User: The target is a DUF4468 domain-containing protein from Flavobacterium.

Target sequence: MKKLLLLLLFPLLGFGQHNFSIIKNNLVWEKVFPGTVMPEEMMKQIKLTGKCQFADFNYNVVDFCINYTSDDLKNFGYRVSPYFLSEGGQCTGMVEFKEGRYKVTIFKLDYYDPDDIMLVLPVNGEILKDGQVRDRDAYERALSYFDQYFTYLFEKIVARDGW

Starting minibinder sequence: SESDQELVEMMLRKKVEKAVKSFEGTPEELTEVILGIAERYERMTGGKFSQEFLDELVKEGLKLFEEKQ

Backbone model:
Amino acid sequence: MKKLLLLLLFPLLGFGQHNFSIIKNNLVWEKVFPGTVMPEEMMKQIKLTGKCQFADFNYNVVDFCINYTSDDLKNFGYRVSPYFLSEGGQCTGMVEFKEGRYKVTIFKLDYYDPDDIMLVLPVNGEILKDGQVRDRDAYERALSYFDQYFTYLFEKIVARDGW
Amino acid sequence: SESDQELVEMMLRKKVEKAVKSFEGTPEELTEVILGIAERYERMTGGKFSQEFLDELVKEGLKLFEEKQ
């Protein structure tokens, strides 16, 4: 009984926890953040990141497409592995709003092929096999780099300590 | 890829559902709203939706709108 309880708790304390799930054979990142922010202010702050390709607000949802760089990921532990991230990429998502909180969903995650930077390729193709994350430490680490970066990015948008 | 497209379609349906819930107007105006949202998603994601999918999307949105009335 005690060993079973420890096994049930172990995944919560384990390496590689992140806010990714696999939906329809795609990596989807989703996180709820505390804070009250007007949707137009969220859109404005996304545009002010200097990484925004597109942002628009209607129907109480901010839609966006933003770039990320390998340097963004290096702040959270990326070095050279996995190699496909060495030239960064882009992500597409949305922000939804409720009282006292907002939810960010990134449903399309792409990378720029380091061997042909004109090609935009899905991260799914590198990390997933048969609808599951491939059994390599580098891929779980990559999901952790993205999770930390996206968490950091969208936390900064809401100034909690005053202004 | 095809798996990316299926997820984009799911996210587009979610957005349309939100638009319908707040919409006030005629069914013809709502149809234009729905197709406009779909066009925005094509630009944002770099894909294209089939006419069959768009027809179904509009049909589903108009049904939800009528149920709201």

Expert: All structures and binding effects here are predictions, not measurements, and may be mistaken.

User: The first variant changes binder glutamate 6 to phenylalanine, isoleucine 37 to methionine and methionine 44 to phenylalanine. Glu6 forms a salt bridge with target Lys24, Ile37 touches target Tyr59, and Met44 rests against target Phe54, Asp63 and Thr92. Does affinity improve?

Expert: No, predicted affinity drops sharply, and the starting design remains the incumbent. The variant has no reliable bound structure. A lost salt bridge or crowding by the rigid rings could be responsible, but the edits cannot be judged separately.

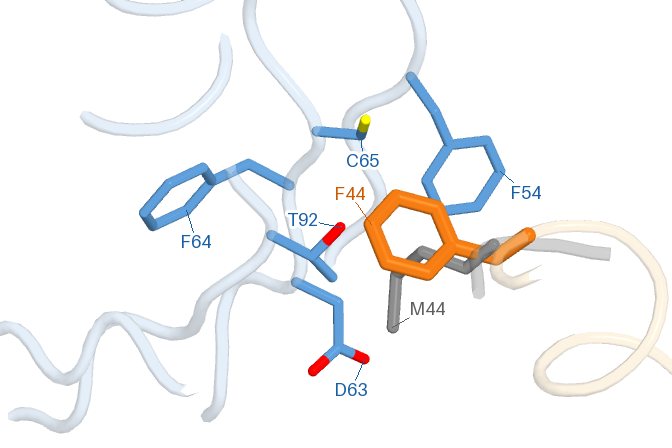
Methionine 44 to phenylalanine is overlaid on the incumbent's pose near target Phe54, Asp63 and Thr92, with the old side chain gray, the new one orange and target residues blue. Only one of the repeated predictions is pictured each time, with dashes for its possible hydrogen bonds; the discussion ignores those that don't recur across predictions.

User: Binder Ser22, in the first helix, only grazes target Tyr59. Evaluate the effect of serine 22 to asparagine on affinity.

Expert: Computed affinity decreases. The binder's placement becomes uncertain, and serine's marginal contact does not explain why.

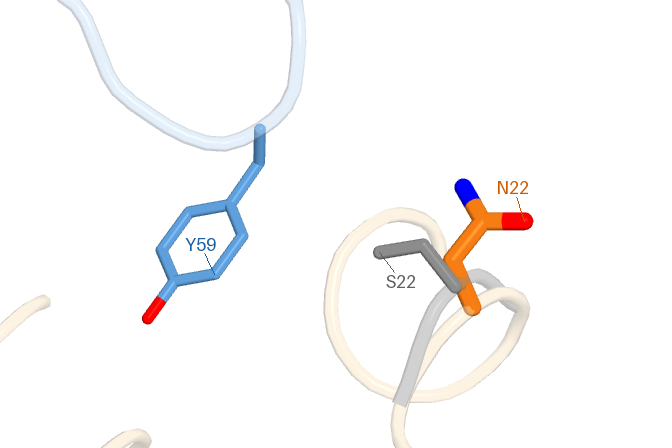
Serine 22 to asparagine is shown beside target Tyr59.

User: In the binder's first helix, Ser3 has a backbone hydrogen bond with target Asn26, Met10 touches target Ile23 and Lys24, and Met11 meets target Met94 and Phe107. How does a variant with serine 3 to leucine, methionine 10 to glutamine and methionine 11 to glutamate stack up against the incumbent?

Expert: Far behind it on predicted binding, with no dependable complex. Putting polar groups against a largely hydrophobic surface is a plausible cause, though no single edit can be blamed.

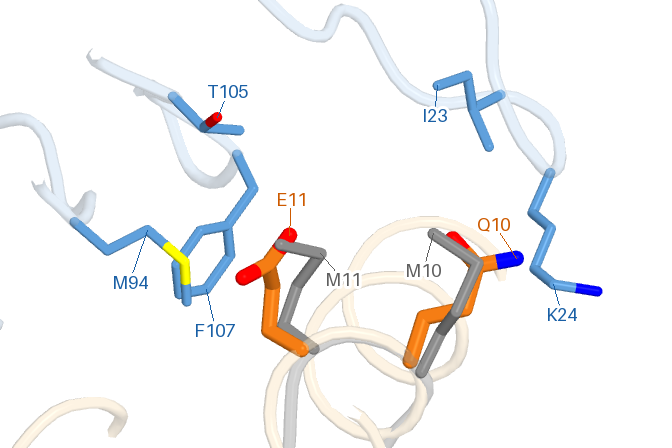
Methionine 11 to glutamate and methionine 10 to glutamine are overlaid on the incumbent's pose near target Ile23, Lys24, Met94 and Phe107.

User: Binder Tyr41, in the second helix, lies against target Asp63 and hydrogen-bonds to it. Would the tyrosine 41 to arginine variant bind less well than the incumbent?

Expert: Yes, it is expected to bind far less well, and its position on the target is unresolved. Arginine could in principle pair with aspartate, so charge alone seems unable to replace the ring's shape and the placement of its hydroxyl.

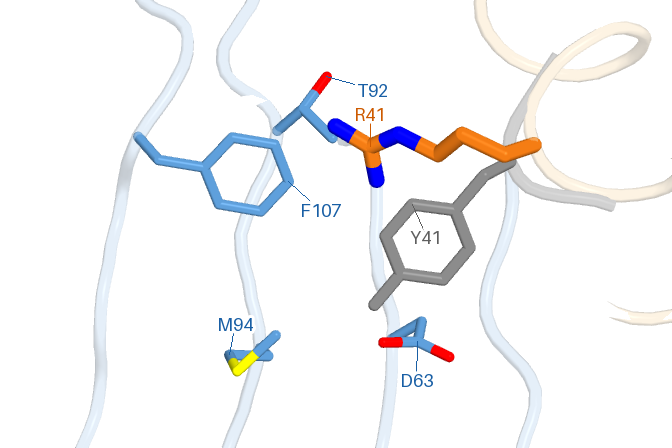
Tyrosine 41 to arginine is overlaid on the incumbent's pose near target Asp63, Thr92, Met94 and Phe107.

User: Binder Val8, in the first helix, lightly brushes target Phe107. Predict the consequence of valine 8 to arginine for target engagement.

Expert: Probably much weaker engagement. No clear binding arrangement emerges. A long, charged side chain may be hard to accommodate beside this hydrophobic patch.

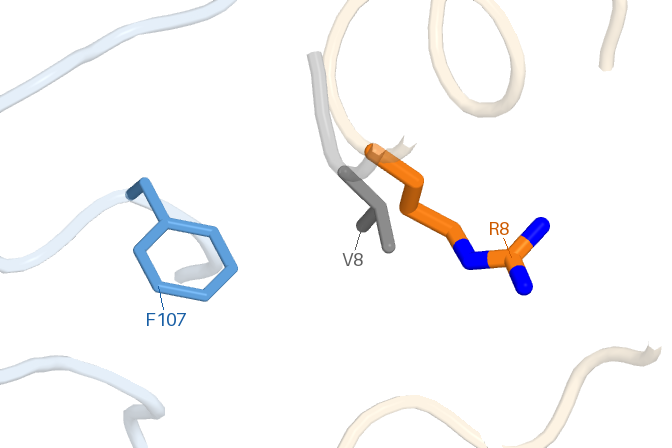
Valine 8 to arginine is shown beside target Phe107.

User: Binder Thr45, in the second helix, leans on target Lys108. Does threonine 45 to glutamate improve affinity?

Expert: No, modelled affinity falls steeply. A salt bridge with the lysine looks possible on paper, but no trustworthy complex supports it. The site may need a compact, uncharged side chain.

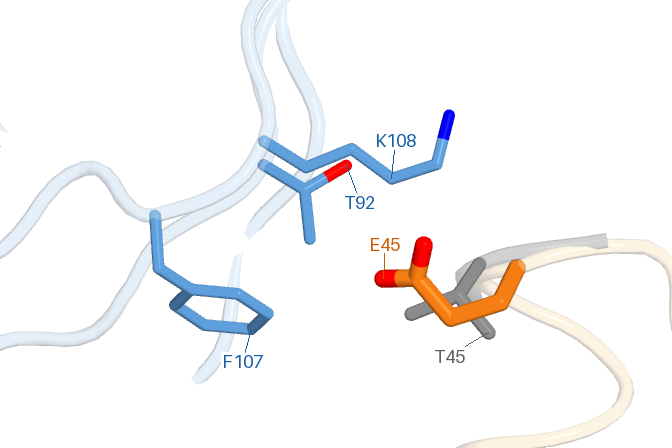
Threonine 45 to glutamate is overlaid on the incumbent's pose near target Thr92, Phe107 and Lys108.

User: Binder Ala19, in the first helix, sits against target Tyr59. What effect does alanine 19 to leucine have on affinity?

Expert: Predicted affinity decreases greatly, and the binder cannot be placed with confidence. Alanine's methyl group probably lets the helix approach the ring closely, leaving too little room for leucine.

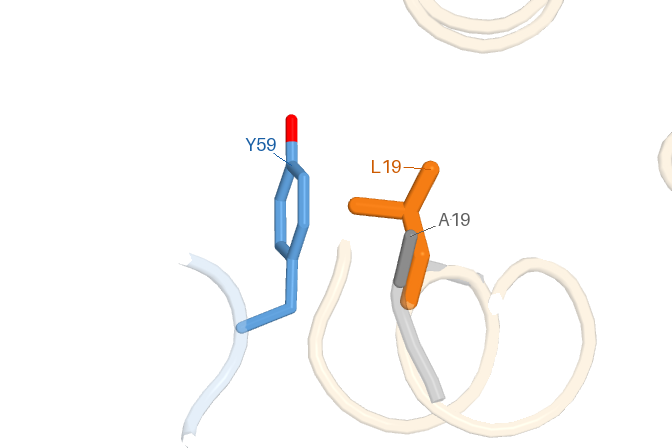
Alanine 19 to leucine is overlaid on the incumbent's pose beside target Tyr59.

User: Binder Tyr41 still has its hydrogen bond and packing with target Asp63. How does the tyrosine 41 to asparagine variant compare with the incumbent?

Expert: Far behind it in computed binding, without a settled interface. Asparagine can form hydrogen bonds, but it likely lacks the reach and packing surface of tyrosine.

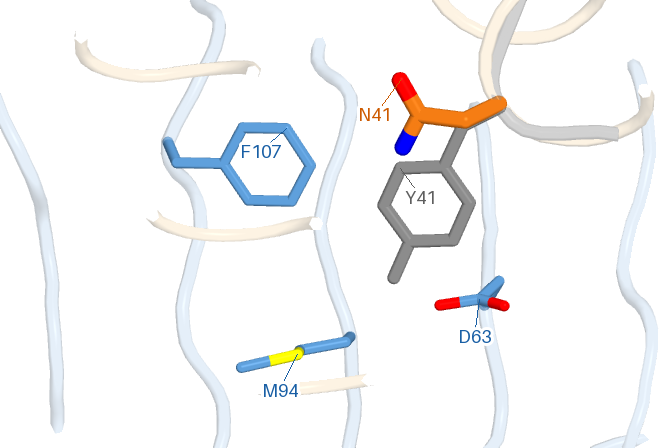
Tyrosine 41 to asparagine is shown with target Asp63, Met94 and Phe107.

User: Binder Asp4, early in the first helix, hydrogen-bonds to target Asn124 and lies near the like charge of target Asp110. Would the aspartate 4 to valine variant bind less well?

Expert: Yes, much less well in the prediction, which leaves its contacts uncertain. Any relief from repulsion may be outweighed by losing a polar group, and valine's branched shape is also poorly suited to helices.

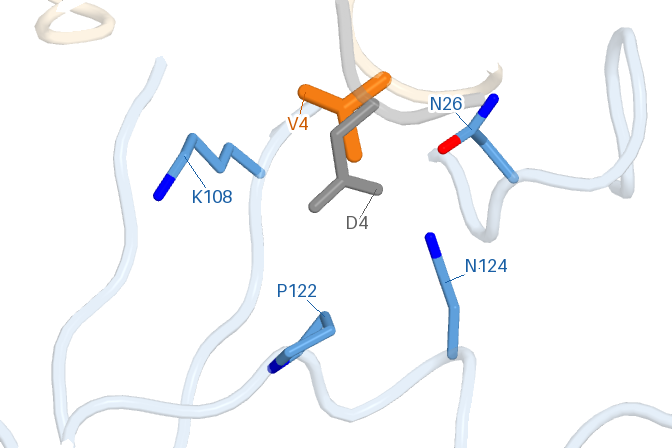
Aspartate 4 to valine is shown with target Asn26, Lys108, Pro122 and Asn124.

User: Returning to binder Thr45 and its contact with target Lys108, predict what threonine 45 to aspartate does to engagement.

Expert: Engagement is expected to be far weaker, again with no reliable complex. Both acidic replacements fare badly despite their different lengths, which suggests that the carboxylate itself is unwelcome here.

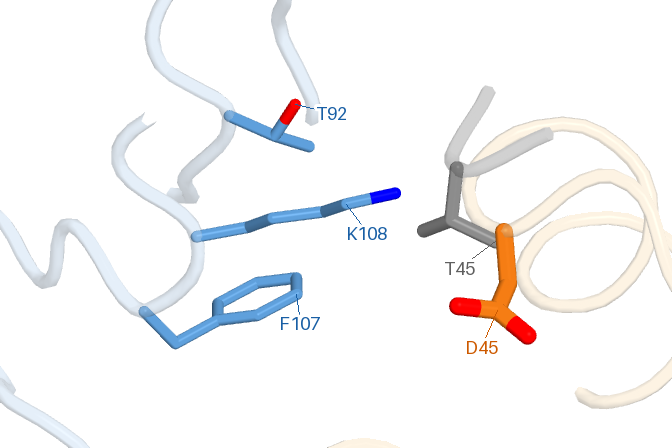
Threonine 45 to aspartate is shown with target Thr92, Phe107 and Lys108.

User: Binder Asp4 remains hydrogen-bonded to target Asn124 and close to target Asp110. Does aspartate 4 to glutamate improve affinity?

Expert: Yes, predicted affinity improves, and this variant becomes the incumbent. Binder Glu4 gives up the hydrogen bond and rests against target Pro122, while staying near target Asp110. Its extra methylene probably supplies useful reach and packing while preserving the charge that valine removes. Glutamate also generally suits helices better than aspartate.

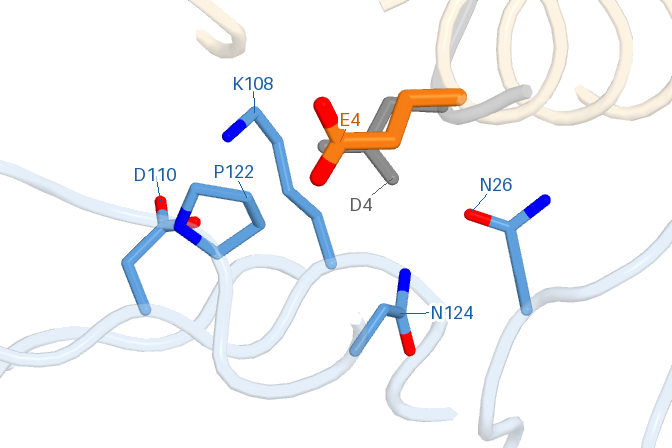
Aspartate 4 to glutamate is shown with target Lys108, Asp110, Pro122 and Asn124.

User: Binder Ser22 has only a glancing contact with target Tyr59 in this incumbent too. Evaluate serine 22 to glutamate.

Expert: There is no discernible effect on computed affinity, so the edit is not kept. Binder Glu22 does settle against target Tyr59, but binder Lys15 loses its packing with that ring, and binder Tyr41 loses its packing with target Asp63. The gain and losses may cancel.

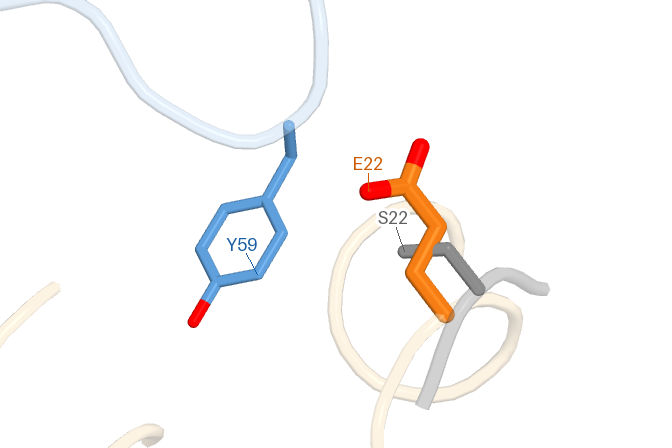
Serine 22 to glutamate is shown beside target Tyr59.

User: Binder Met11 nestles against target Met94 and Phe107. Where does the methionine 11 to alanine variant stand relative to the incumbent?

Expert: Far behind it on modelled binding, with no well-defined placement. Alanine is probably too short to cover this hydrophobic patch, so being nonpolar does not appear to be enough.

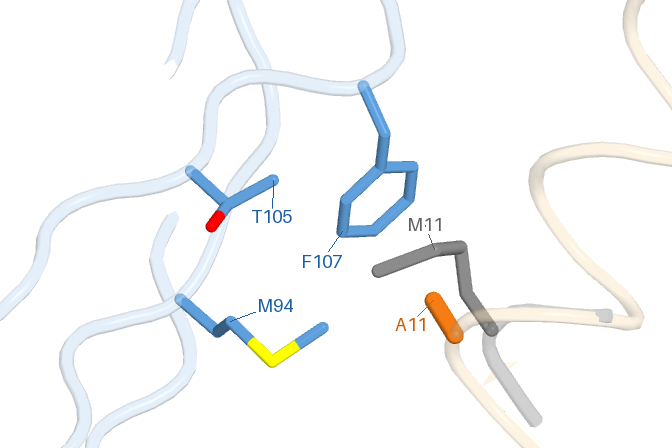
Methionine 11 to alanine is shown with target Met94, Thr105 and Phe107.

User: This variant combines binder lysine 15 to glutamine, arginine 40 to lysine and tyrosine 41 to valine. Lys15 hydrogen-bonds to target Asn58, touches target Tyr59 and Val61, and forms a salt bridge with target Asp63. Arg40 touches target Phe54 and pairs with target Asp56, while Tyr41 contacts and hydrogen-bonds to target Asp63. Would it bind less well?

Expert: Yes, predicted binding is far weaker, and no credible complex emerges. Removing two partners of target Asp63 together may be costly, although the share of each edit is unknown.

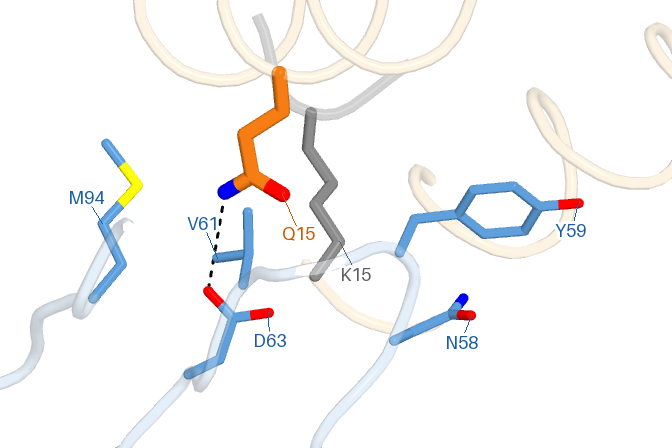
Lysine 15 to glutamine is shown with target Asn58, Tyr59, Val61 and Asp63.

User: Binder Lys15, in the first helix, retains those contacts with target Asn58, Tyr59, Val61 and Asp63. Predict the consequence of lysine 15 to arginine for engagement.

Expert: Much stronger engagement is predicted, and Arg15 joins Glu4 in the incumbent. The arginine keeps the salt bridge to target Asp63, the hydrogen bond to target Asn58 and the contact with target Val61. It leaves target Tyr59, but adds a hydrogen bond to the Asn58 backbone and packing against Asp63. Its flat guanidinium group probably serves several partners better than lysine's single amine can.

Elsewhere, binder Phe23, Arg40 and Tyr41 gain packing against target Tyr59, Asp63 and Phe107, respectively, while binder Met11 and Ile37 lose theirs with target Met94 and Tyr59. That rearrangement may also contribute.

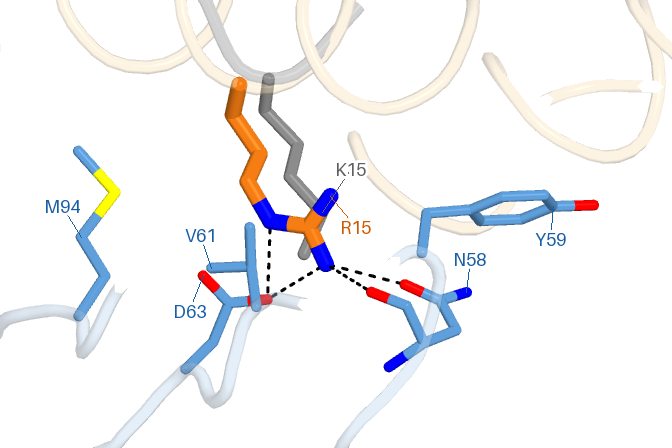
Lysine 15 to arginine is shown with target Asn58, Tyr59, Val61 and Asp63.

User: Binder Tyr41 now lies against both target Asp63 and Phe107, keeping its hydrogen bond to the aspartate. Does tyrosine 41 to histidine improve affinity?

Expert: No, computed affinity drops a long way. Binder His41 scarcely reaches either target residue. Binder Arg15 and Arg40 each lose a hydrogen bond to target Asn58, and Arg15 also loses its packing with target Asp63. Together with the arginine and asparagine variants, this suggests that tyrosine's full ring and hydroxyl span the site and help support the neighboring polar network.

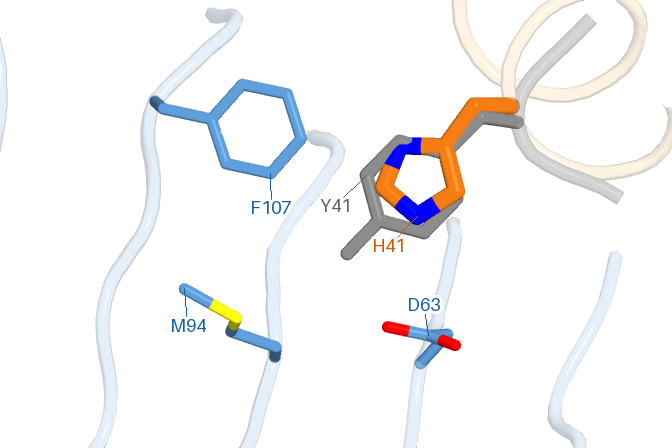
Tyrosine 41 to histidine is shown with target Asp63, Met94 and Phe107.

User: Consider binder lysine 18 to leucine, isoleucine 37 to leucine and glycine 47 to isoleucine. Lys18, in the first helix, touches target Val61 and forms a salt bridge with target Glu96. Ile37, in the second, skims target Asn58, and Gly47, in a loop, has no consistent target contact. How does this variant stack up?

Expert: Ahead of the incumbent on predicted binding, so all three edits are kept. Binder Leu18 lies against target Val61 and Glu96 without the salt bridge, Leu37 just brushes target Asn58 and Asp63, and Ile47 makes no lasting contact.

Binder Glu4 gains a salt bridge with target Lys108, Val8 closes onto target Phe107, and Met11 regains target Met94, while Arg40 loses its hydrogen bond to target Asn58. Leucine may suit the surface around target Val61, or the edits may reseat the helices, but none can be credited alone.

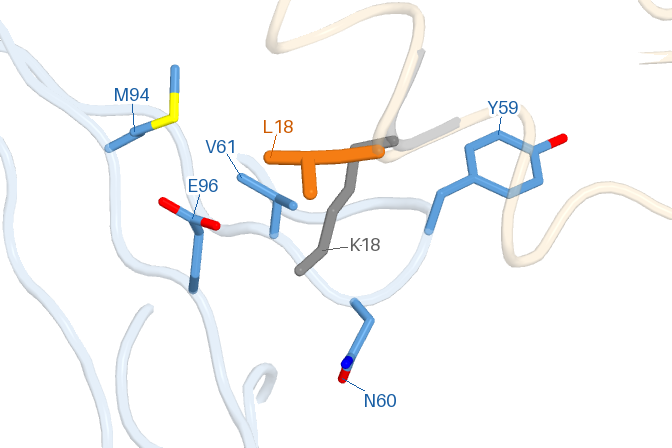
Lysine 18 to leucine is shown with target Tyr59, Val61, Met94 and Glu96.

User: Which design is best overall?

Expert: That last variant, which has a confidently modelled interface and is predicted to bind far better than the start. It carries aspartate 4 to glutamate, lysine 15 to arginine, lysine 18 to leucine, isoleucine 37 to leucine and glycine 47 to isoleucine.

Final sequence: SESEQELVEMMLRKRVELAVKSFEGTPEELTEVILGLAERYERMTGIKFSQEFLDELVKEGLKLFEEKQ

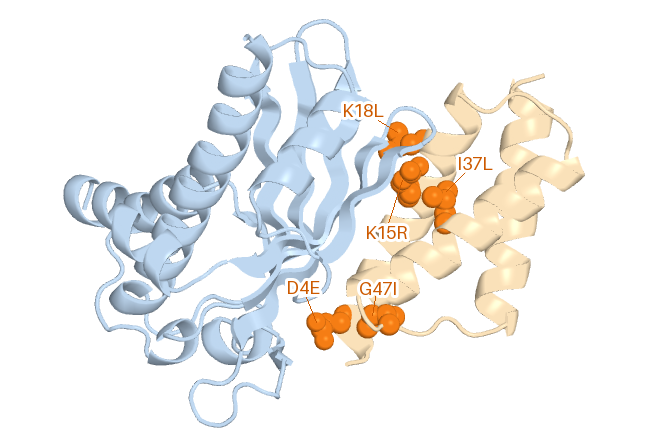
The whole final complex is shown with the target pale blue, the binder pale orange and side chains that differ from the start as orange spheres.

User: What does this target want from a binder?

Expert: The predictions favor a polar network around target Asp63, supplied by arginine at binder position 15 and tyrosine at 41. Binder Arg40 joins it, pairing with target Asp56 and Asp63, though it is never edited alone.

They also favor hydrophobic cover. Binder Leu7, Val8 and Met11 meet target Phe107, with position 11 apparently needing a long nonpolar side chain. Binder Met10 covers target Ile23, and Met44 covers target Phe54. Around target Tyr59, binder position 19 is best kept small, alongside Ser22, Phe23 and Val33. Glutamate is preferred at binder position 4, reaching target Pro122 and Lys108, while binder Leu18, Leu37 and Ile47 are supported only as a set.

On the binder, the predictions argue against acidic residues at 45, arginine at 8, valine at 4, alanine at 11, leucine at 19, asparagine at 22, and arginine, asparagine or histidine at 41. A nearby opposite charge seems to help only when the side chain also fits the site.